# Reading the interface between a minibinder and OsmC

The target was osmotically inducible protein OsmC from Bacteroidota, possibly a single domain of it: MGAFTTTYLGSLRCENLHEQSGTRILTDAPTDNQGQGSAFSPTDLCALSLTTCIVTTMGIYANMKDFPILAAEATTHKHMANDPRRVARIEVHLTLTLAADATERQEEGLRRIANTCPVSRSLHPDIDQDVHLTFLRAEA

The starting design was a minibinder of 79 residues: SNPMTLDEFRRRFDALLARFRRVRDDPGSSLEELQRAFVAIDDLVMDFLEQLPPGDEAAEAEARRRMFGAAYEFFDAFN

Predicted starting complex, target first:
């Protein structure tokens, strides 16, 4: 089982190493919590984890059903609450581009599988997972 | 052909889910076999939902709950 290594760099910044792959990400505190805003904050990563998990789950489904997802693009908006300071809502706008001949069945399948991802079930139940899906078709 | 009744859907779903679980629990099974077993469940659920009369909220809710449970078991086993 691979570990993640975090090294504090000072000034509320960390370097986080995925040991198995060598991939690195930087984190910073948000500007409204003494940070520079120069990288993802820890709560940004919490919010982003939902988006990436949803996209990955849809990708697995599409592969099993033997149809392509030609593009998937999302924006994620983190909404904080106070008392305590916490993620209250993760707003995701995800646009998927499917093949010109994609069927309504394929689209409906993606809609149904989207909320079955493991991160969705792991997040605190009070968090509003506000996910909006848009489907486009490629030009023939 | 005849629309699938809710009782027929339940019987077919239970049979397919039992088959999925046997494949999941058999160490000799391949990932492709597990995927095919899940796809059969997904296809059944979609066939049933597409044939439901508009407004049958109870049958729709049950089919969606069953699908969610099966999807959860699949992604849990996929890891």
């Amino acid at each position: 089982m691979g570990a993640f290594t975090t090294t504090y760099l000072g000034s509320l910044r960390c370097e986080n190493l995925h040991e198995q792959s060598g991939t690195r990400i930087l984190t910073d505190a948000p500007t409204d919590n003494q940070g520079q805003g120069s990288a993802f904050s820890p709560t940004d990563l919490c919010a982003l984890s939902l988006t990436t998990c949803i996209v990955t789950t849809m990708g697995i489904y599409a592969n099993m059903k033997d149809f392509p997802i030609l593009a998937a693009e999302a924006t994620t908006h983190k909404h904080m609450a106070n008392d305590p300071r916490r993620v209250a809502r993760i707003e995701v706008h995800l646009t998927l581009t499917l093949a010109a001949d994609a069927t309504e069945r394929q689209e409906e399948g993606l809609r149904r599988i989207a909320n079955t991802c493991p991160v969705s079930r792991s997040l605190h139940p009070d968090i509003d997972q506000d996910v909006h899906l848009t489907f486009l078709r490629a030009e023939a | 052909s005849n629309p699938m009744t809710l009782d027929e859907f339940r019987r077919r779903f239970d049979a397919l889910l039992a088959r999925f679980r046997r494949v999941r629990d058999d160490p000799g099974s391949s990932l492709e076999e597990l995927q095919r077993a899940f796809v059969a469940i997904d296809d059944l659920v979609m066939d049933f939902l597409e044939q439901l009369p508009p407004g049958d909220e109870a049958a729709e809710a049950e089919a969606r709950r069953r699908m969610f449970g099966a999807a959860y078991e699949f992604f849990d086993a996929f890891n």

The site was mostly helical. One side offered nonpolar surface around target Ile60, Tyr61, Met64 and Ile113, with Lys65 at its edge. The other was more polar, with target Arg105, Glu108, Arg112 and Arg121 and the loop residues Asn115 and Thr116. The binder faced the site with its second and third helices.

Every structure and every verdict on binding here came from a computed prediction of the interface, not from a measurement. Each variant was made from, and compared with, the best design so far, called the template.

## The contacts with target Met64 and Thr116

The first variant combined Gln35Ile and Ala71Ser. Binder Gln35, in helix 2, had rested against target Met64, and binder Ala71, in helix 3, against target Thr116. The pair was predicted to be very harmful. No reliable pose emerged, so the contacts could not show which mutation was responsible.

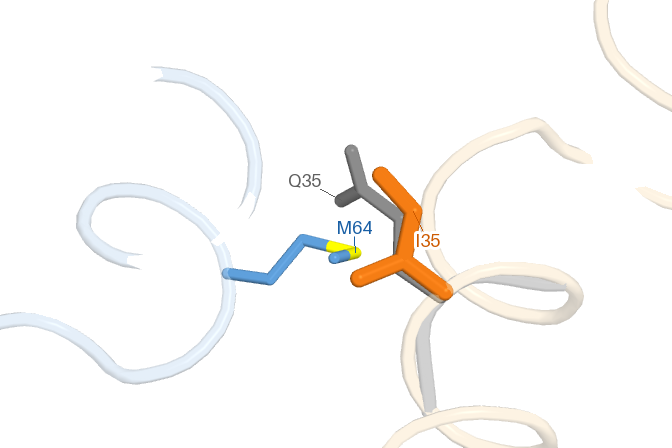
Gln35Ile beside target Met64, with the variant laid onto the template's pose, the old side chain in gray, the new one in orange and the target in blue. Each close-up shows one of several predicted models, with close polar atoms joined by dashes; the text counts only contacts that most of the models share.

Ala71Asn on its own placed a larger, polar side chain where alanine had met target Thr116. It was predicted to be harmless, ranking about level with the template, which was kept. The asparagine touched target Ile113 as well as Thr116, while binder Phe78 lost target Ile60. The gain and the loss may have offset each other.

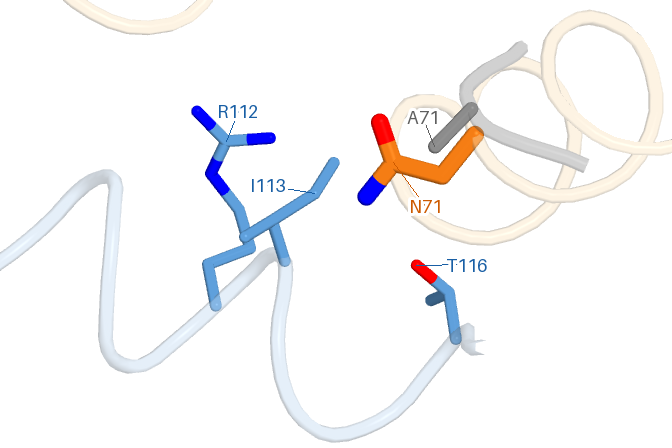
Ala71Asn with target Arg112, Ile113 and Thr116.

## The charged rim and the nonpolar patch

Asp47Leu and Leu49Lys changed helix 2, where the aspartate had formed a salt bridge with target Arg105 and the leucine had lain against target Arg112. This variant ranked worse. Its placement was uncertain, but removing an acid and adding a base near these arginines plausibly made the charges less compatible.

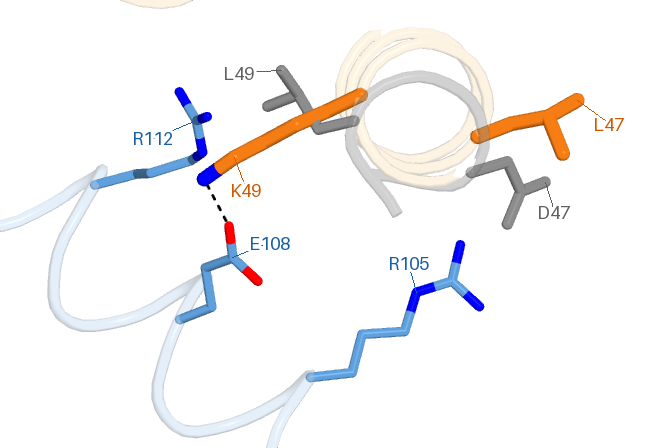
Leu49Lys and Asp47Leu with target Arg105, Glu108 and Arg112.

In helix 3, Arg64Lys came with Phe75Val. Binder Arg64 had paired with target Glu108 while sitting close to the like charge of target Arg112, and binder Phe75 had covered target Thr57, Ile60 and Ile113. The combination was predicted to be damaging and gave no dependable pose. Valine probably could not span the patch that the ring had covered, although the lysine may also have contributed.

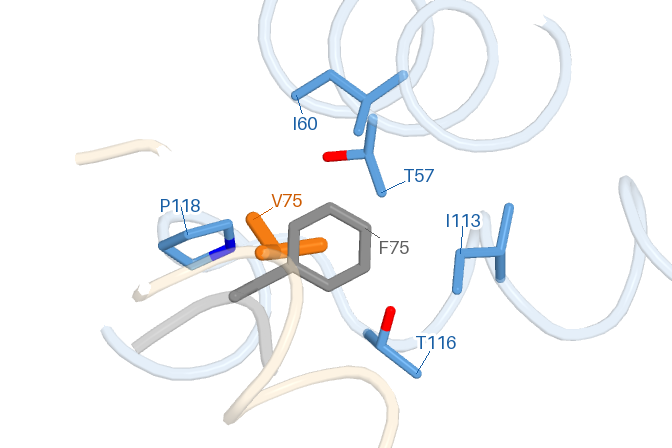
Phe75Val with target Thr57, Ile60, Ile113, Thr116 and Pro118.

Glu50Asn replaced another helix 2 acid that had been bridged to target Arg105. It ranked worse. The shorter, neutral asparagine only grazed the arginine, suggesting that the glutamate's charge, reach or both had mattered.

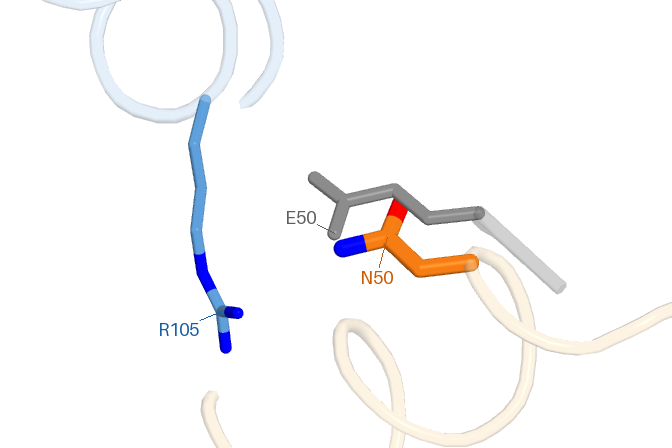
Glu50Asn beside target Arg105.

Asp47Leu then appeared with Ala71Leu, altering both the acid paired with target Arg105 and the small residue against target Thr116. The variant ranked far worse and could not be placed with confidence. Leucine may have crowded binder position 71, but asparagine had fitted there, so size alone was a poor explanation, and the missing acid was also a suspect.

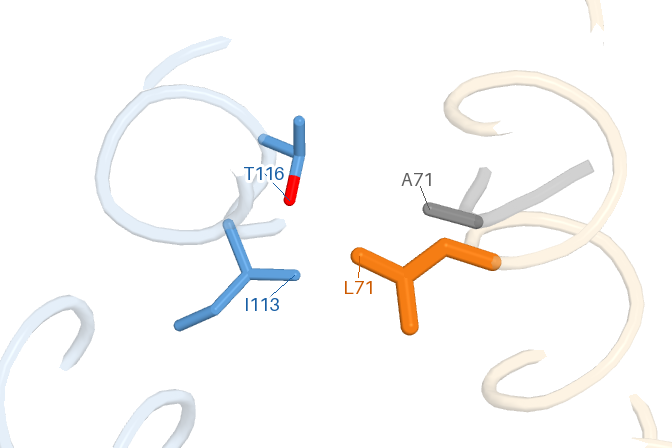
Ala71Leu with target Ile113 and Thr116.

Asp42Ser and Phe78Tyr changed both contacting helices. Binder Asp42 had leaned on target Tyr61, hydrogen-bonded to it and formed a salt bridge with target Lys65, while binder Phe78 had touched target Ile60. Together the mutations were predicted to be severely damaging. There was no trustworthy pose to inspect. Serine lacks the charge for a salt bridge and tyrosine adds a polar hydroxyl to a nonpolar ring, so either could have been costly.

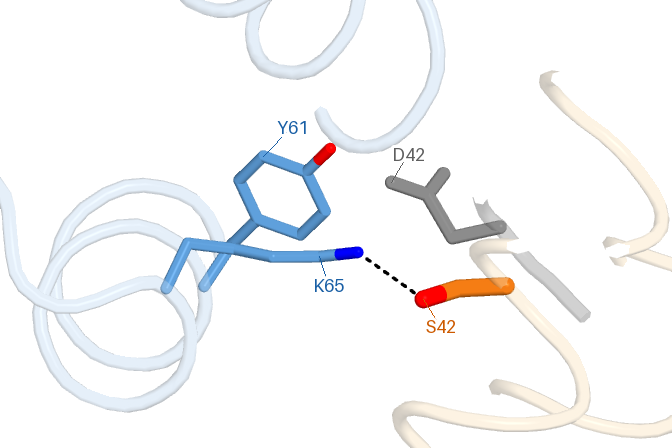
Asp42Ser with target Tyr61 and Lys65.

Asp47Phe, a single mutation, exchanged the acid facing target Arg105 for an aromatic ring. It was predicted to be harmful. Although the pose was unresolved, this result isolated binder position 47 and suggested that losing its salt bridge had also hurt the variants containing Asp47Leu.

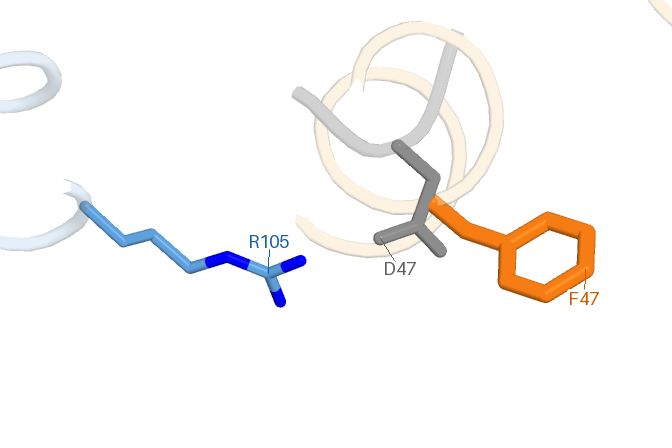
Asp47Phe beside target Arg105.

## Around target Arg112 and the adjoining loop

Arg64Leu and Phe68His lay about a turn apart in helix 3. The arginine had sat by target Glu108 and Arg112, and the phenylalanine had touched target Asn115, Thr116 and Arg121. This variant ranked better and became the template. Binder Leu64 now lay against target Arg112, binder His68 kept the contact with target Thr116, and binder Asp76 gained a salt bridge to target Arg121. Replacing charge repulsion with packing may have outweighed the lost bridge to target Glu108, though neither mutation was tested alone.

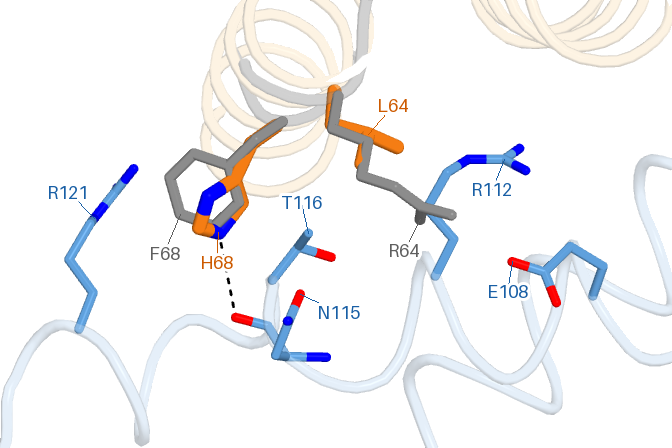
Phe68His and Arg64Leu with target Glu108, Arg112, Asn115, Thr116 and Arg121.

Met46Ala shortened a helix 2 side chain that, in the new template, had rested on target Arg105. The mutation was predicted to be helpful and was carried forward. Alanine still reached that arginine, and binder His68 gained a hydrogen bond to the backbone of target Arg112. However, binder Phe75 lost target Ile113 and Pro118, and binder Asp76 lost its salt bridge. The smaller residue perhaps let the helices settle differently, but these mixed changes did not fully explain the gain.

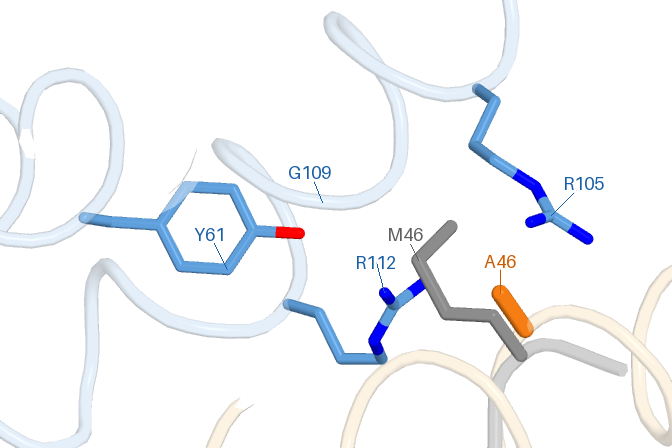
Met46Ala with target Tyr61, Arg105, Gly109 and Arg112.

His68Phe was next combined with Tyr72Val. The histidine had hydrogen-bonded to target Asn115 and the Arg112 backbone while touching Thr116, and the tyrosine had lain against target Thr116 and Arg121. The pair was predicted to be tolerated, with no real change in rank, and the template stayed. Binder Phe68 touched target Asn115 and Thr116, and binder Val72 retained target Arg121. The histidine's hydrogen bonds disappeared, as did the contact of binder Met67 with target Arg112. Renewed contacts from binder Phe75, Asp76 and Phe78 may have compensated.

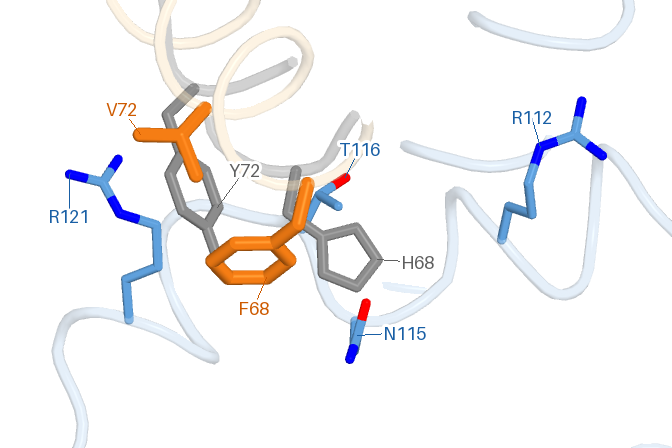
His68Phe and Tyr72Val with target Arg112, Asn115, Thr116 and Arg121.

Another variant joined His68Phe to Met67Ser, removing the same hydrogen-bonding histidine along with a methionine that had leaned on target Arg112. It ranked worse. The binder shifted, and neither new residue kept a steady contact. Binder Leu64 lost target Arg112, although binder Val45 reached it and binder Phe38 met target Tyr61. Changing both neighbours at once may have left this stretch of helix 3 without an anchor.

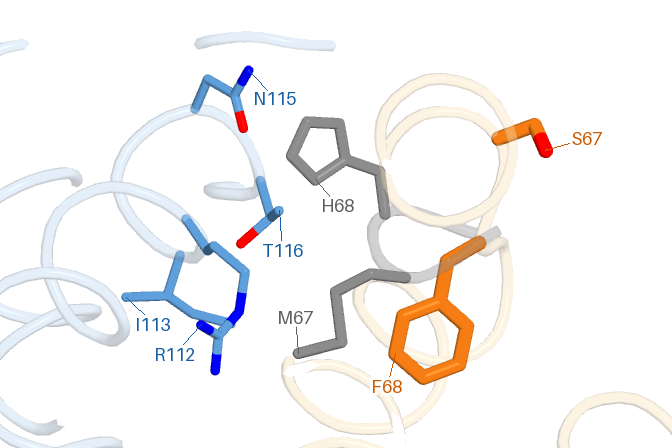
His68Phe and Met67Ser with target Arg112, Ile113, Asn115 and Thr116.

## Opposite target Lys65 and Arg105

Asp43Arg reversed a charge that had paired with target Lys65, and the accompanying Ala71Thr enlarged the residue against target Thr116. The result was predicted to be very harmful. Binder Arg43 only brushed target Arg105, binder Thr71 touched target Ile113 and Thr116, and binder Met67 lost target Arg112. A positive charge facing this basic surface was a likely cause, though threonine, which is less comfortable in a helix than alanine, could not be cleared.

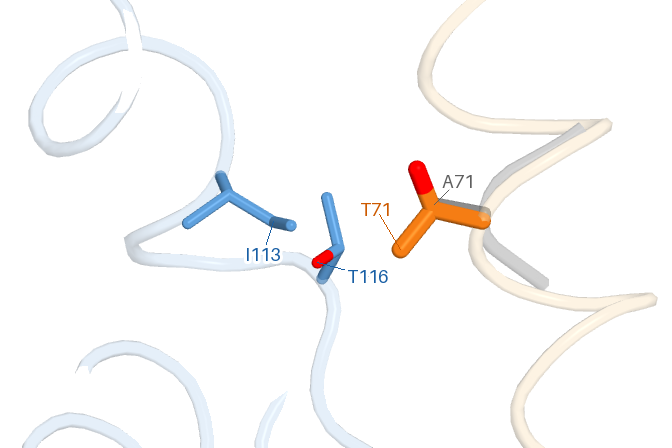
Ala71Thr with target Ile113 and Thr116.

Val39Trp and Asp47Lys both fell in helix 2, where the valine had touched target Lys65 and the aspartate had bridged to target Arg105. This variant ranked far worse. Tryptophan kept the valine's contact, but the new lysine scarcely met the arginine. Binder Asp43 switched its salt bridge from target Lys65 to Arg105, and binder Ala46 lost its contact there. The result fitted a preference for an acid at binder position 47, with the effect of the bulky tryptophan unresolved.

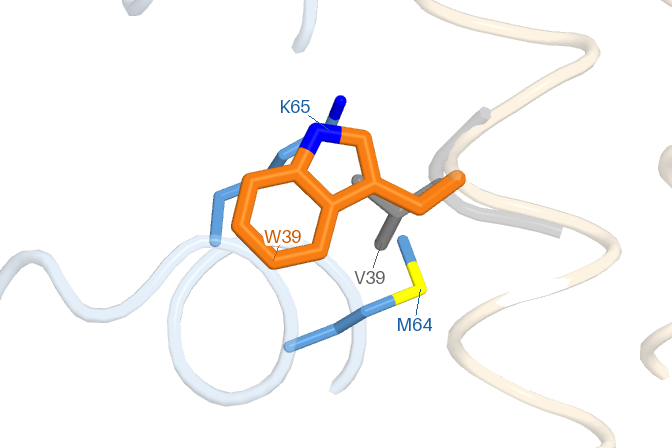
Val39Trp with target Met64 and Lys65.

## Helix 3 and the binder's C-terminus

Met67Ser was paired with Asn79Met. The methionine had lain on target Arg112, whereas the terminal asparagine had made no lasting contact. The pair was predicted to be advantageous, and both mutations entered the template. Binder Ser67 hardly touched target Arg112, but binder Met79 reached target Ile60. Binder Val45, Phe75 and Asp76 also gained contacts with target Arg112, Ile113 and Arg121, respectively. Wider coverage of the nonpolar patch was a plausible reason. Met67Ser had now appeared in both a worse and a better variant, so its own effect remained unclear.

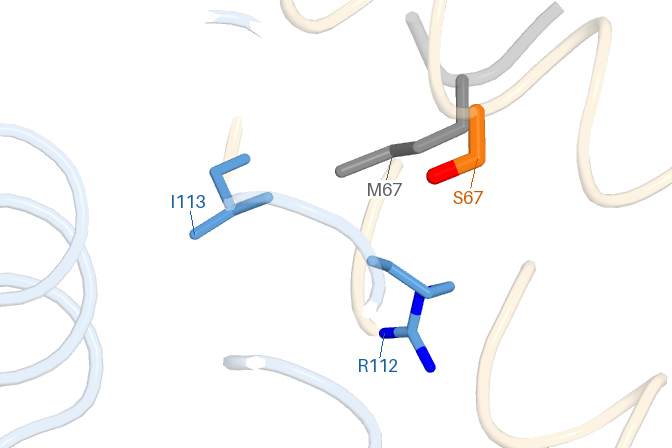
Met67Ser with target Arg112 and Ile113.

Tyr72Val and Asp76Ala trimmed a ring that had touched target Thr116 and Arg121 and removed an acid bridged to that same arginine. The variant ranked better and became the template. Valine kept the tyrosine's contacts, while alanine just skimmed target Pro118. Binder Phe74 gained target Ile60 and binder Met79 gained target Thr56, although binder Phe38 lost target Ile113 and binder His68 lost its hydrogen bond to the target backbone. Smaller side chains may have let the end of the helix sit closer to the nonpolar patch, but neither mutation could take the credit alone.

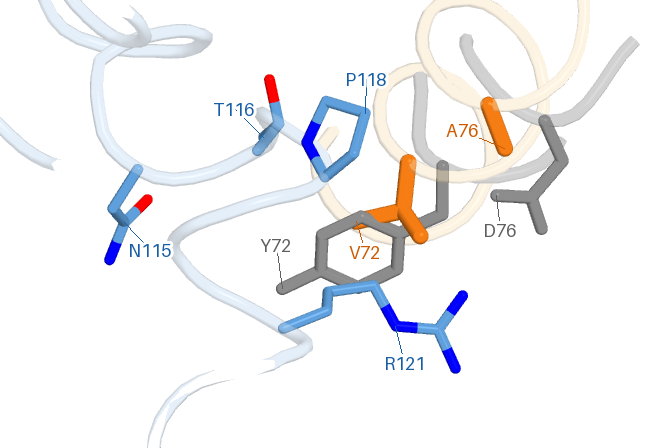
Tyr72Val and Asp76Ala with target Asn115, Thr116, Pro118 and Arg121.

## The whole interface

That variant was the best overall, ranking far better than the start, with a confidently predicted interface. It carried Met46Ala, Arg64Leu, Met67Ser, Phe68His, Tyr72Val, Asp76Ala and Asn79Met.

Its sequence was: SNPMTLDEFRRRFDALLARFRRVRDDPGSSLEELQRAFVAIDDLVADFLEQLPPGDEAAEAEALRRSHGAAVEFFAAFM

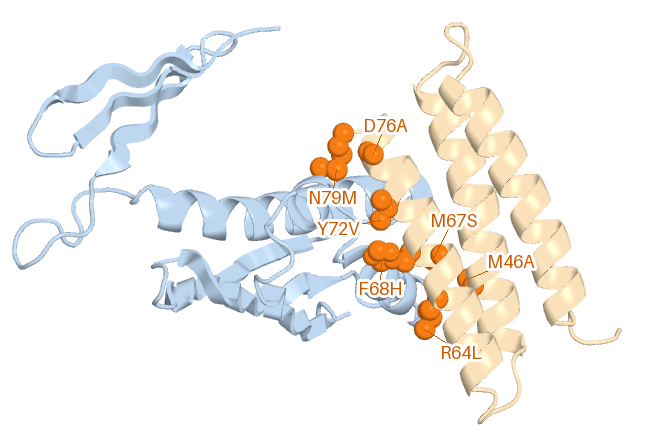
The final complex, with the target in pale blue, the binder in pale orange and the side chains that differ from the start as orange spheres.

Against this target, the predictions favored an acidic helix 2, with binder Asp42 and Asp43 facing target Lys65, Asp42 also engaging target Tyr61 and Arg112, and binder Asp47 and Glu50 facing target Arg105. Single mutations supported the last two most directly. The best design also covered the patch around target Ile60, Met64 and Ile113 with large nonpolar side chains: binder Phe38, Phe74, Phe75, Phe78 and Met79.

Elsewhere on the binder, the predictions favored a small residue at position 46 and, as pairs, leucine at 64 with histidine at 68, and valine at 72 with alanine at 76. Alanine sufficed at 71, where asparagine was tolerated. They disfavored variants that neutralized or reversed the helix 2 acids, shrank Phe75, or combined Met67Ser with His68Phe. Salt bridges were not equally valuable: those from helix 3 could be given up in better-ranked designs, whereas every variant that replaced a bridging acid in helix 2 was predicted to bind less well.